# Tuning a minibinder against a TNT domain-containing protein

The target is a TNT domain-containing protein from Enterobacterales, possibly just one domain of it: MLEQFMGEGAWPPNRGFVKATRTTLQPGTLVDRYGGWIDEKGFYDSGTFISPVGSSFEGRALQSSTLDKPYSIYEVLKPLPVDTGPAIPWFGQPGYGTQHETFLKNDKLIEKGYLRKV

The starting design is a 74-residue minibinder: QKLSELTLEEFREAAKNSDDAFDAVVDVLFTSPEAIKLFGIPSVREMLKVIEKLLDSKEFEDLYKIAMKELKAQ

The predicted pose of the binder on its target:
């Protein structure tokens, strides 16, 4: 039920964007995220969304339970293409915070040198 | 060996096998007005799929020419 709920009608349209535009995050840009998981081998992050560091949680329009997930800050190390824009209000949250969508999972972006975990 | 010195087929293979060449393809597709107009990628979510198709296509030569122009201008 939760998987069906989360995988079908539970998610906002348009990849969560009110309006998405293309931009490139420059080296030195700091972003953050609530997400990923930790096991005995370490930290993992298969997500593709990040936000300007310090963005309010409520502006991200995420499920409240997401606040309990690991919080990470990443630094952009080389020009990183993203789609960017305000998050659609969803999950009972006000939204309109800036979200960036990446073209690879965050773990892969770290592996390829686009991001480092701060 | 510099990426700007690679032939079409050397660059195609390098883009499949090395981060440097792959990153150059990504950069051209996102930042070059010529490449953006020619390939028309609608979102970052589609980027990987487009690159995979281009790497095995005749149209990759068009990307190669743009990439070489950009790399040699640096």
């Amino acid at each position: 039920m939760l998987e069906q709920f989360m995988g079908e009608g539970a998610w906002p349209p348009n990849r969560g964007f009110v309006k998405a535009t293309r931009t490139t995050l420059q080296p030195g840009t700091l972003v953050d995220r609530y997400g990923g998981w930790i096991d005995e081998k370490g930290f993992y992050d298969s997500g593709t969304f990040i936000s300007p560091v310090g963005s309010s949680f409520e502006g991200r329009a995420l499920q409240s339970s997401t606040l309990d997930k690991p919080y990470s800050i990443y630094e952009v190390l080389k020009p990183l293409p993203v789609d960017t824009g305000p998050a659609i209000p969803w999950f009972g949250q006000p939204g309109y915070g800036t979200q960036h969508e990446t073209f690879l999972k965050n773990d892969k972006l770290i592996e390829k040198g686009y991001l480092r975990k701060v | 060996q510099k990426l700007s010195e690679l032939t079409l087929e050397e660059f195609r293979e390098a883009a499949k096998n090395s981060d440097d060449a792959f990153d150059a393809v990504v950069d051209v597709l996102f930042t070059s007005p010529e490449a953006i107009k020619l390939f028309g990628i609608p979102s970052v979510r589609e980027m990987l799929k487009v690159i995979e198709k281009l790497l095995d296509s005749k149209e990759f030569e068009d990307l190669y020419k743009i990439a070489m122009k950009e790399l040699k201008a640096q």

The site on the target spans strand residues, including Arg22, Thr23, Pro81, Val82, Asp83 and Glu101, loop residues, including Arg15, Lys78, Phe103, Leu104 and Tyr114, and Lys112 on a helix. Every structure and binding effect here is computed, not measured.

Each mutant carries one substitution in the binder and is compared with the reference, the best design so far.

## 1. p.Asp23Trp

Asp23, in the binder's helix 2, forms a salt bridge with target Lys78 and both touches and hydrogen-bonds to Tyr114. Is binding stronger or weaker with tryptophan here?

Prediction: Much weaker.

The mutant has no reliable docked position. Tryptophan is bulky and uncharged, so losing the pairing with Lys78 is a likely cause.

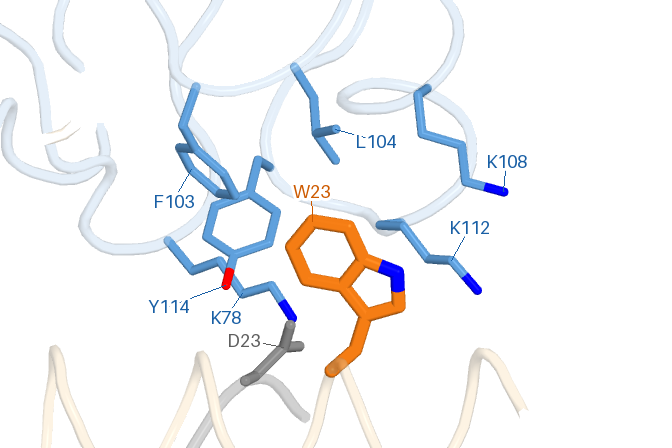
p.Asp23Trp near target Lys78, Lys112 and Tyr114, with the old side chain gray, the new one orange and target residues blue. In every panel, a dashed line is a polar contact in that particular model; the description keeps to bonds found in a majority of the models.

## 2. p.Ile36Asn

Ile36, in helix 3, has no lasting contact with the target. Claim: asparagine here makes a better binder. Agree or disagree?

Prediction: Agree, it binds better and becomes the reference.

Asn36 hydrogen-bonds to target Arg22, and binder Phe30 gains a backbone hydrogen bond to the same residue. An amide can accept a hydrogen bond from arginine where isoleucine's side chain cannot, which may explain the gain.

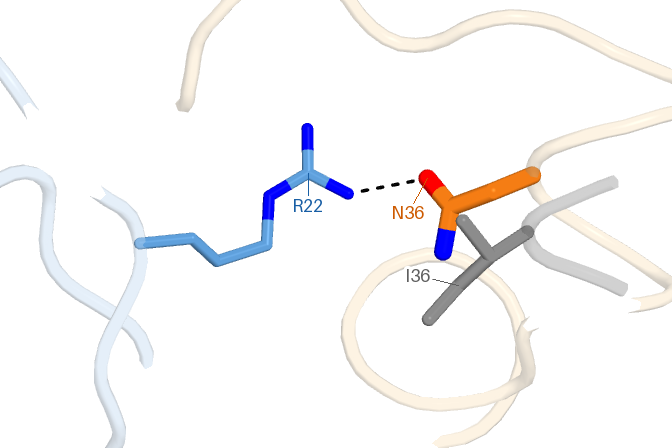
p.Ile36Asn beside target Arg22.

## 3. p.Ile41Glu

Ile41 sits in a binder loop and makes a backbone hydrogen bond to target Arg22. Does glutamate here lose or gain affinity?

Prediction: It loses a great deal.

The complex cannot be modelled with confidence. Glutamate might seem a natural partner for arginine, but the existing bond uses the backbone. Perhaps isoleucine's hydrophobic side chain holds the loop in position.

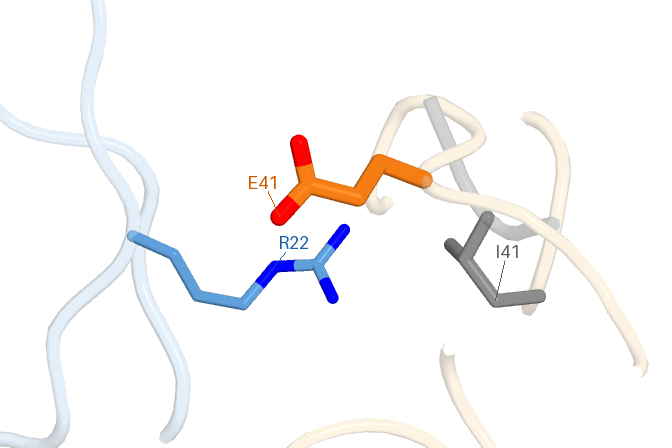
p.Ile41Glu laid onto the reference's pose, with target Arg22.

## 4. p.Ala35Phe

Ala35, in helix 3, makes no consistent target contact. Does phenylalanine weaken or strengthen the association?

Prediction: It weakens it greatly.

No dependable binding pose emerges. The contacts don't explain this, though a large ring could crowd the binder's own helices.

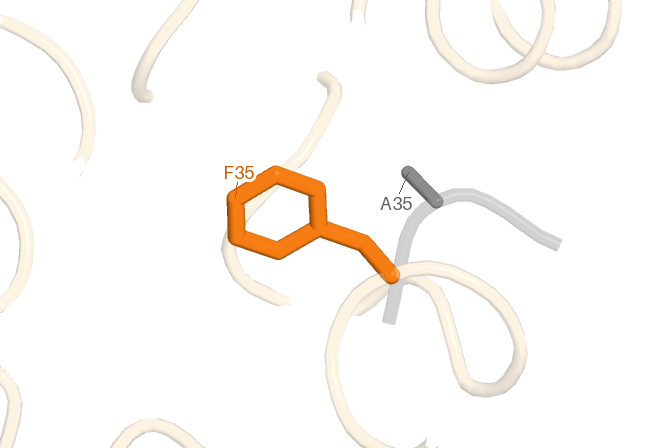
p.Ala35Phe, with no target residue close enough to draw.

## 5. p.Asp27Ile

Asp27, in helix 2, has no stable partner on the target. Stronger or weaker with isoleucine?

Prediction: Weaker.

Ile27 rests against target Pro81, and binder Ile41 and Pro42 gain contacts with Arg22. However, binder Phe22 loses touch with target Lys112. The binder may shift toward one end of the site at the other's expense.

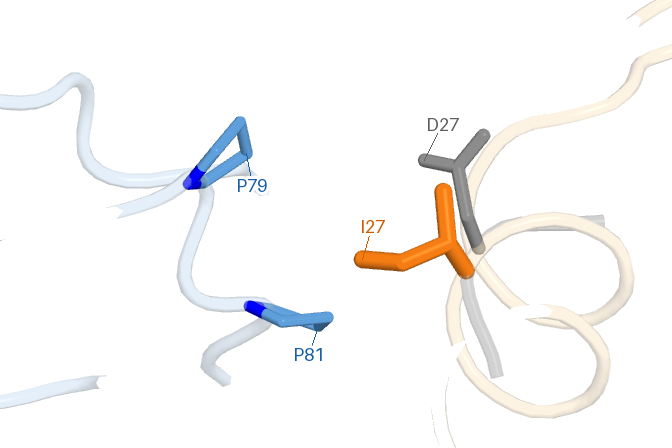
p.Asp27Ile near target Pro79 and Pro81.

## 6. p.Val44Gln

Val44, in helix 4, nestles among target Val82, Asp83, Glu101, Thr102 and Phe103, with a backbone hydrogen bond to Asp83. Claim: glutamine improves on it. Agree or disagree?

Prediction: Disagree; it binds far worse.

The mutant's placement becomes uncertain. This snug spot probably suits a compact hydrophobic group better than a longer, polar one.

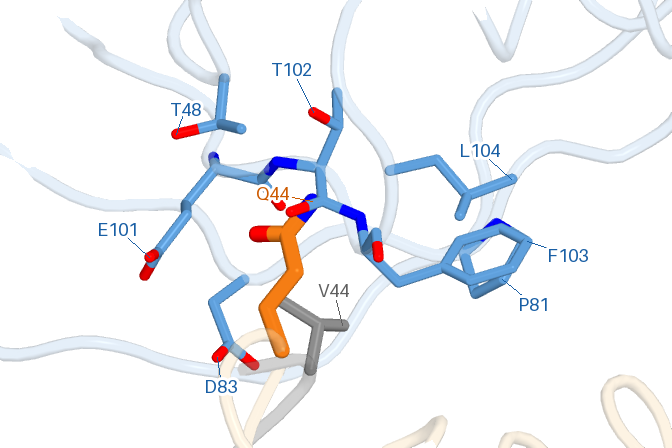
p.Val44Gln laid onto the reference's pose, among target Pro81, Asp83, Glu101, Thr102 and Phe103.

## 7. p.Phe30Met

Phe30, in helix 2, lies against target Arg22, Thr23, Pro81 and Val82, and makes a backbone hydrogen bond to Arg22. Is affinity lost or gained with methionine?

Prediction: Lost, by a wide margin.

There is no convincing docked arrangement. Methionine is hydrophobic too, but its flexible chain probably cannot replace a broad, flat ring against arginine and proline.

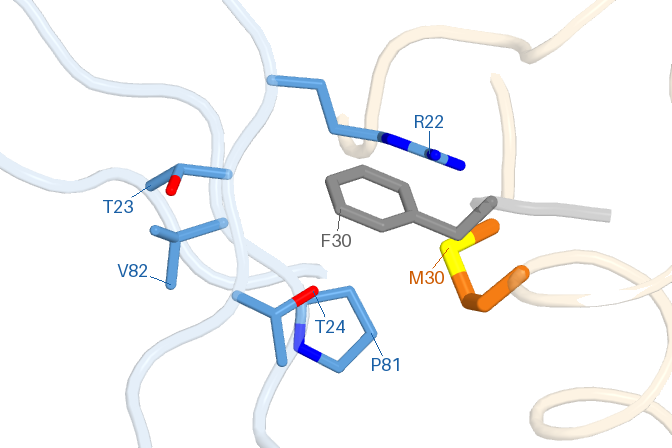
p.Phe30Met with target Arg22, Thr23, Thr24, Pro81 and Val82.

## 8. p.Phe30Gln

The same Phe30 ring, spanning target Arg22, Thr23, Pro81 and Val82, now gives way to an amide. Does this weaken or strengthen the association?

Prediction: It weakens it sharply.

Again the binder finds no trustworthy position. Glutamine can form hydrogen bonds, but these apparently cannot make up for the missing aromatic surface.

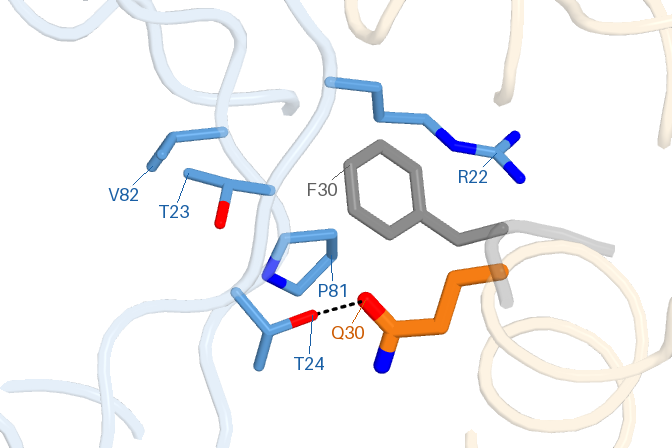
p.Phe30Gln with target Arg22, Thr23, Thr24, Pro81 and Val82.

## 9. p.Val26Phe

Val26, in helix 2, touches target Pro81 and Phe103. Does phenylalanine make binding stronger or weaker?

Prediction: Far weaker.

The modelled complex is unreliable. Valine likely fits this hydrophobic patch closely, leaving too little room for a ring.

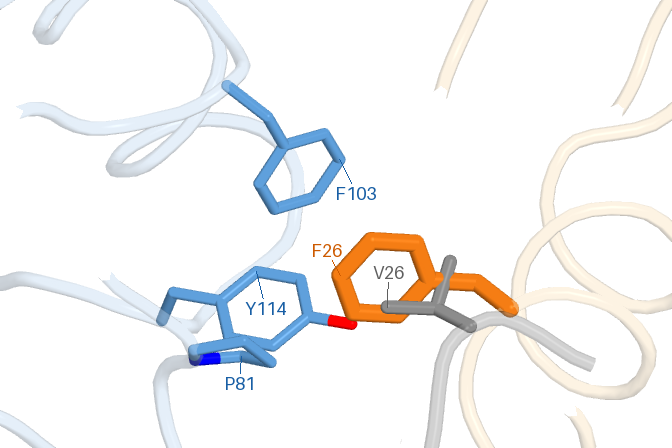
p.Val26Phe near target Pro81, Phe103 and Tyr114.

## 10. p.Asp23Asn

Asp23 pairs with target Lys78 and hydrogen-bonds to Tyr114. Claim: its neutral counterpart, asparagine, binds better. Agree or disagree?

Prediction: Disagree; it binds much worse.

No clear pose survives. Asparagine keeps nearly the same shape, so this mutant and the tryptophan together point to the negative charge as the important feature.

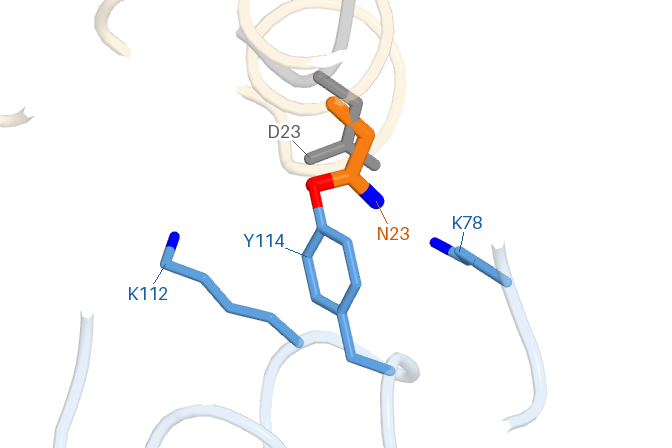
p.Asp23Asn near target Lys78, Lys112 and Tyr114.

## 11. p.Leu48Gly

Leu48, in helix 4, leans on target Leu104. Does replacing it with glycine lose or gain affinity?

Prediction: It gains a great deal, and the mutant becomes the reference.

Gly48 only grazes target Phe103. Binder Met47 now reaches Pro81, while binder Asp19 loses its salt bridge with Lys112. Glycine usually destabilizes helices, but removing the leucine may let this one settle closer to the target.

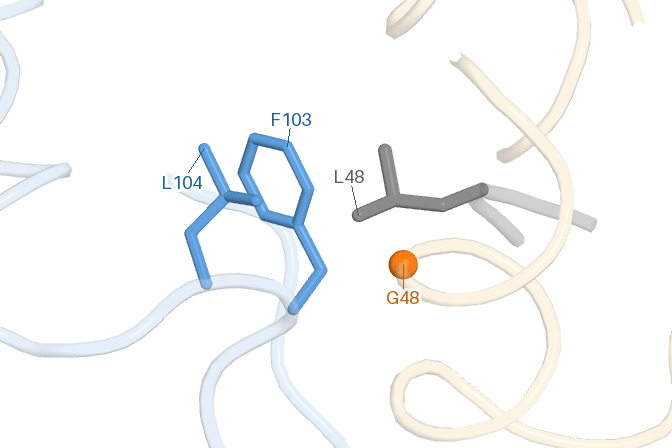
p.Leu48Gly beside target Phe103 and Leu104.

## 12. p.Leu6Met

Leu6, in a loop near the binder's N-terminus, has no persistent target contact. Does methionine weaken or strengthen the association?

Prediction: It weakens it greatly.

Met6 makes no regular contact either, yet binder Phe30 loses target Val82 and binder Met47 loses Pro81. The effect is presumably indirect, perhaps through the binder's internal packing.

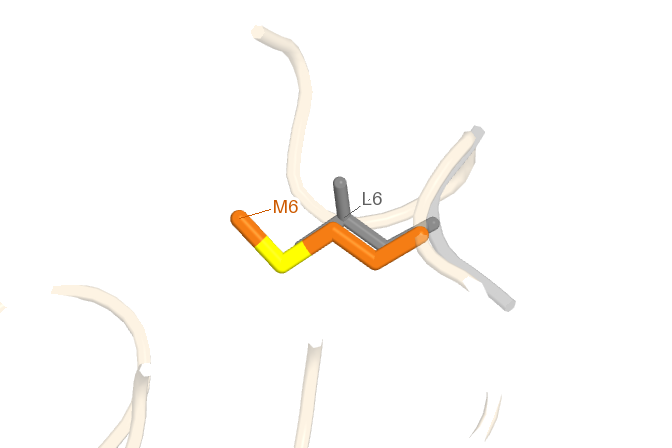
p.Leu6Met, with no target residue near enough to show.

## 13. p.Phe22Tyr

Phe22, in the binder's helix 2, sits against target Phe103 and Lys112. Stronger or weaker with tyrosine?

Prediction: Weaker.

Tyr22 keeps both partners. Binder Val44 gains target Pro81 and binder Ile51 gains Phe103, while Phe30 loses Val82. These changes offer no clear explanation, though the added hydroxyl may be costly to bury without a hydrogen-bond partner.

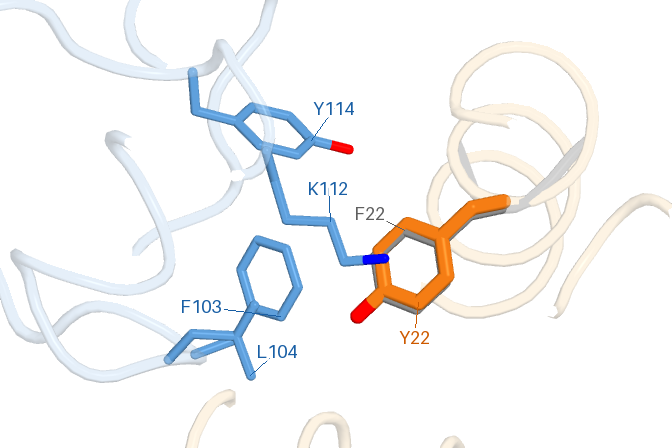
p.Phe22Tyr with target Phe103, Leu104, Lys112 and Tyr114.

## 14. p.Phe30Trp

Phe30 covers target Arg22, Thr23, Pro81 and Val82, with its backbone bonded to Arg22. Claim: tryptophan makes a better binder. Agree or disagree?

Prediction: Agree, it binds better and becomes the reference.

Trp30 keeps the backbone bond and the packing against Arg22 and Pro81, drops Val82, and hydrogen-bonds to the backbone of Thr23. Binder Asp19 also comes to rest against Lys112, and Val44 against Pro81. Tryptophan likely works because it retains the aromatic face that methionine and glutamine lack while adding an NH donor.

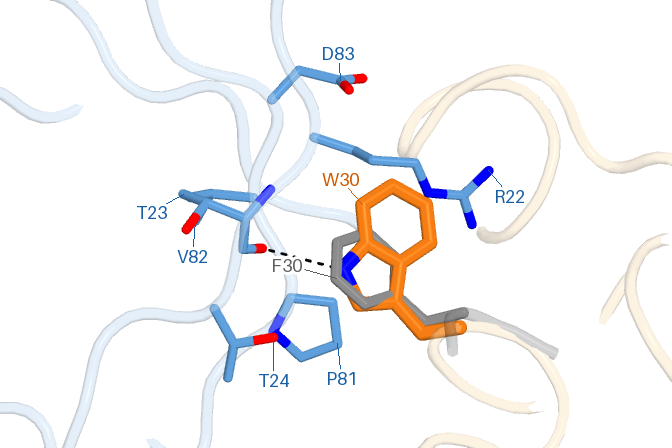
p.Phe30Trp among target Arg22, Thr23, Thr24, Pro81, Val82 and Asp83.

## 15. p.Asp19Val

Asp19, in helix 2, touches target Lys112, though no longer through a salt bridge. Is affinity lost or gained with valine?

Prediction: Much of it is lost.

Val19 only brushes Lys78 and Lys112. Binder Phe22 gains contact with Tyr114, and Trp30 touches Val82 and hydrogen-bonds to Thr24, but these evidently do not compensate. A negative charge near two lysines probably helps even without a direct salt bridge.

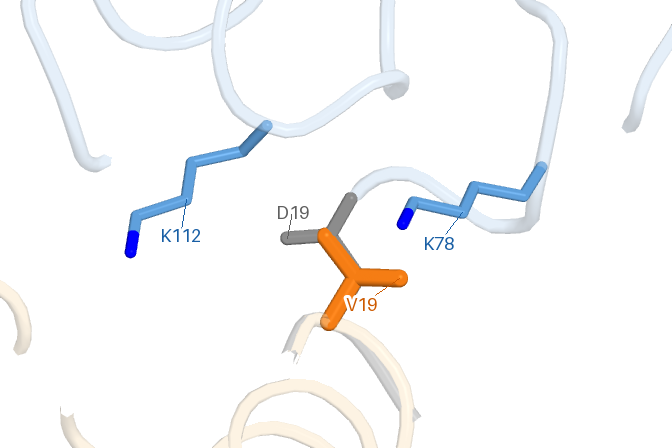
p.Asp19Val near target Lys78 and Lys112.

## 16. p.Val26Pro

Val26 contacts target Pro81 and Phe103 from within helix 2. Does proline weaken or strengthen the association?

Prediction: It weakens it severely.

The binder cannot be placed with any certainty. Proline is compact but lacks a backbone NH, so it may distort the helix and spoil the close fit that valine provides.

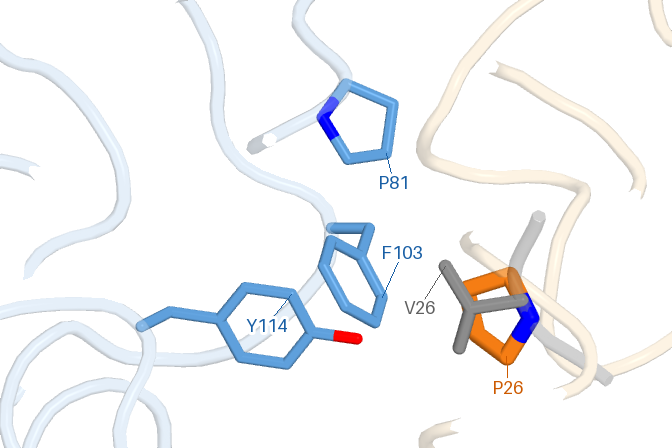
p.Val26Pro near target Pro81, Phe103 and Tyr114.

## What this target wants

The best design is mutant 14, carrying p.Phe30Trp + p.Ile36Asn + p.Leu48Gly: QKLSELTLEEFREAAKNSDDAFDAVVDVLWTSPEANKLFGIPSVREMGKVIEKLLDSKEFEDLYKIAMKELKAQ

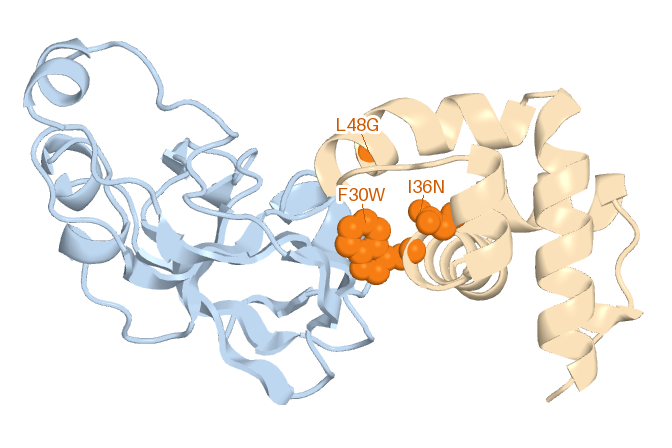
The final complex, with the target pale blue, the binder pale orange and the side chains that differ from the start as orange spheres.

This design is predicted to bind far better than the start, with a confidently modelled interface carried mainly by helices 2 and 4.

Along helix 2, the predictions favor aspartate at binder positions 19 and 23, facing target Lys112, Lys78 and Tyr114. They prefer phenylalanine to tyrosine at 22, and compact valine at 26 against Pro81 and Phe103. Position 30 wants an aromatic ring over Arg22 and Pro81, with tryptophan the best of those tried.

In helix 4, they favor valine at 44 and glycine over leucine at 48. Binder Met47 meets Pro81 and Phe103, and Arg45 pairs with Glu101 despite the like-charged target Arg15 nearby, but neither position was varied. Near target Arg22, the predictions favor keeping Ile41 and placing asparagine at 36, although that asparagine's hydrogen bond is not a steady feature of the final model.

The predictions argue against neutralizing Asp19 or Asp23, putting a bulky ring or proline at 26, removing the ring at 30, and making 41 or 44 polar. They also favor leaving Leu6, Asp27 and Ala35 alone: a residue with no lasting target contact is not necessarily free to change.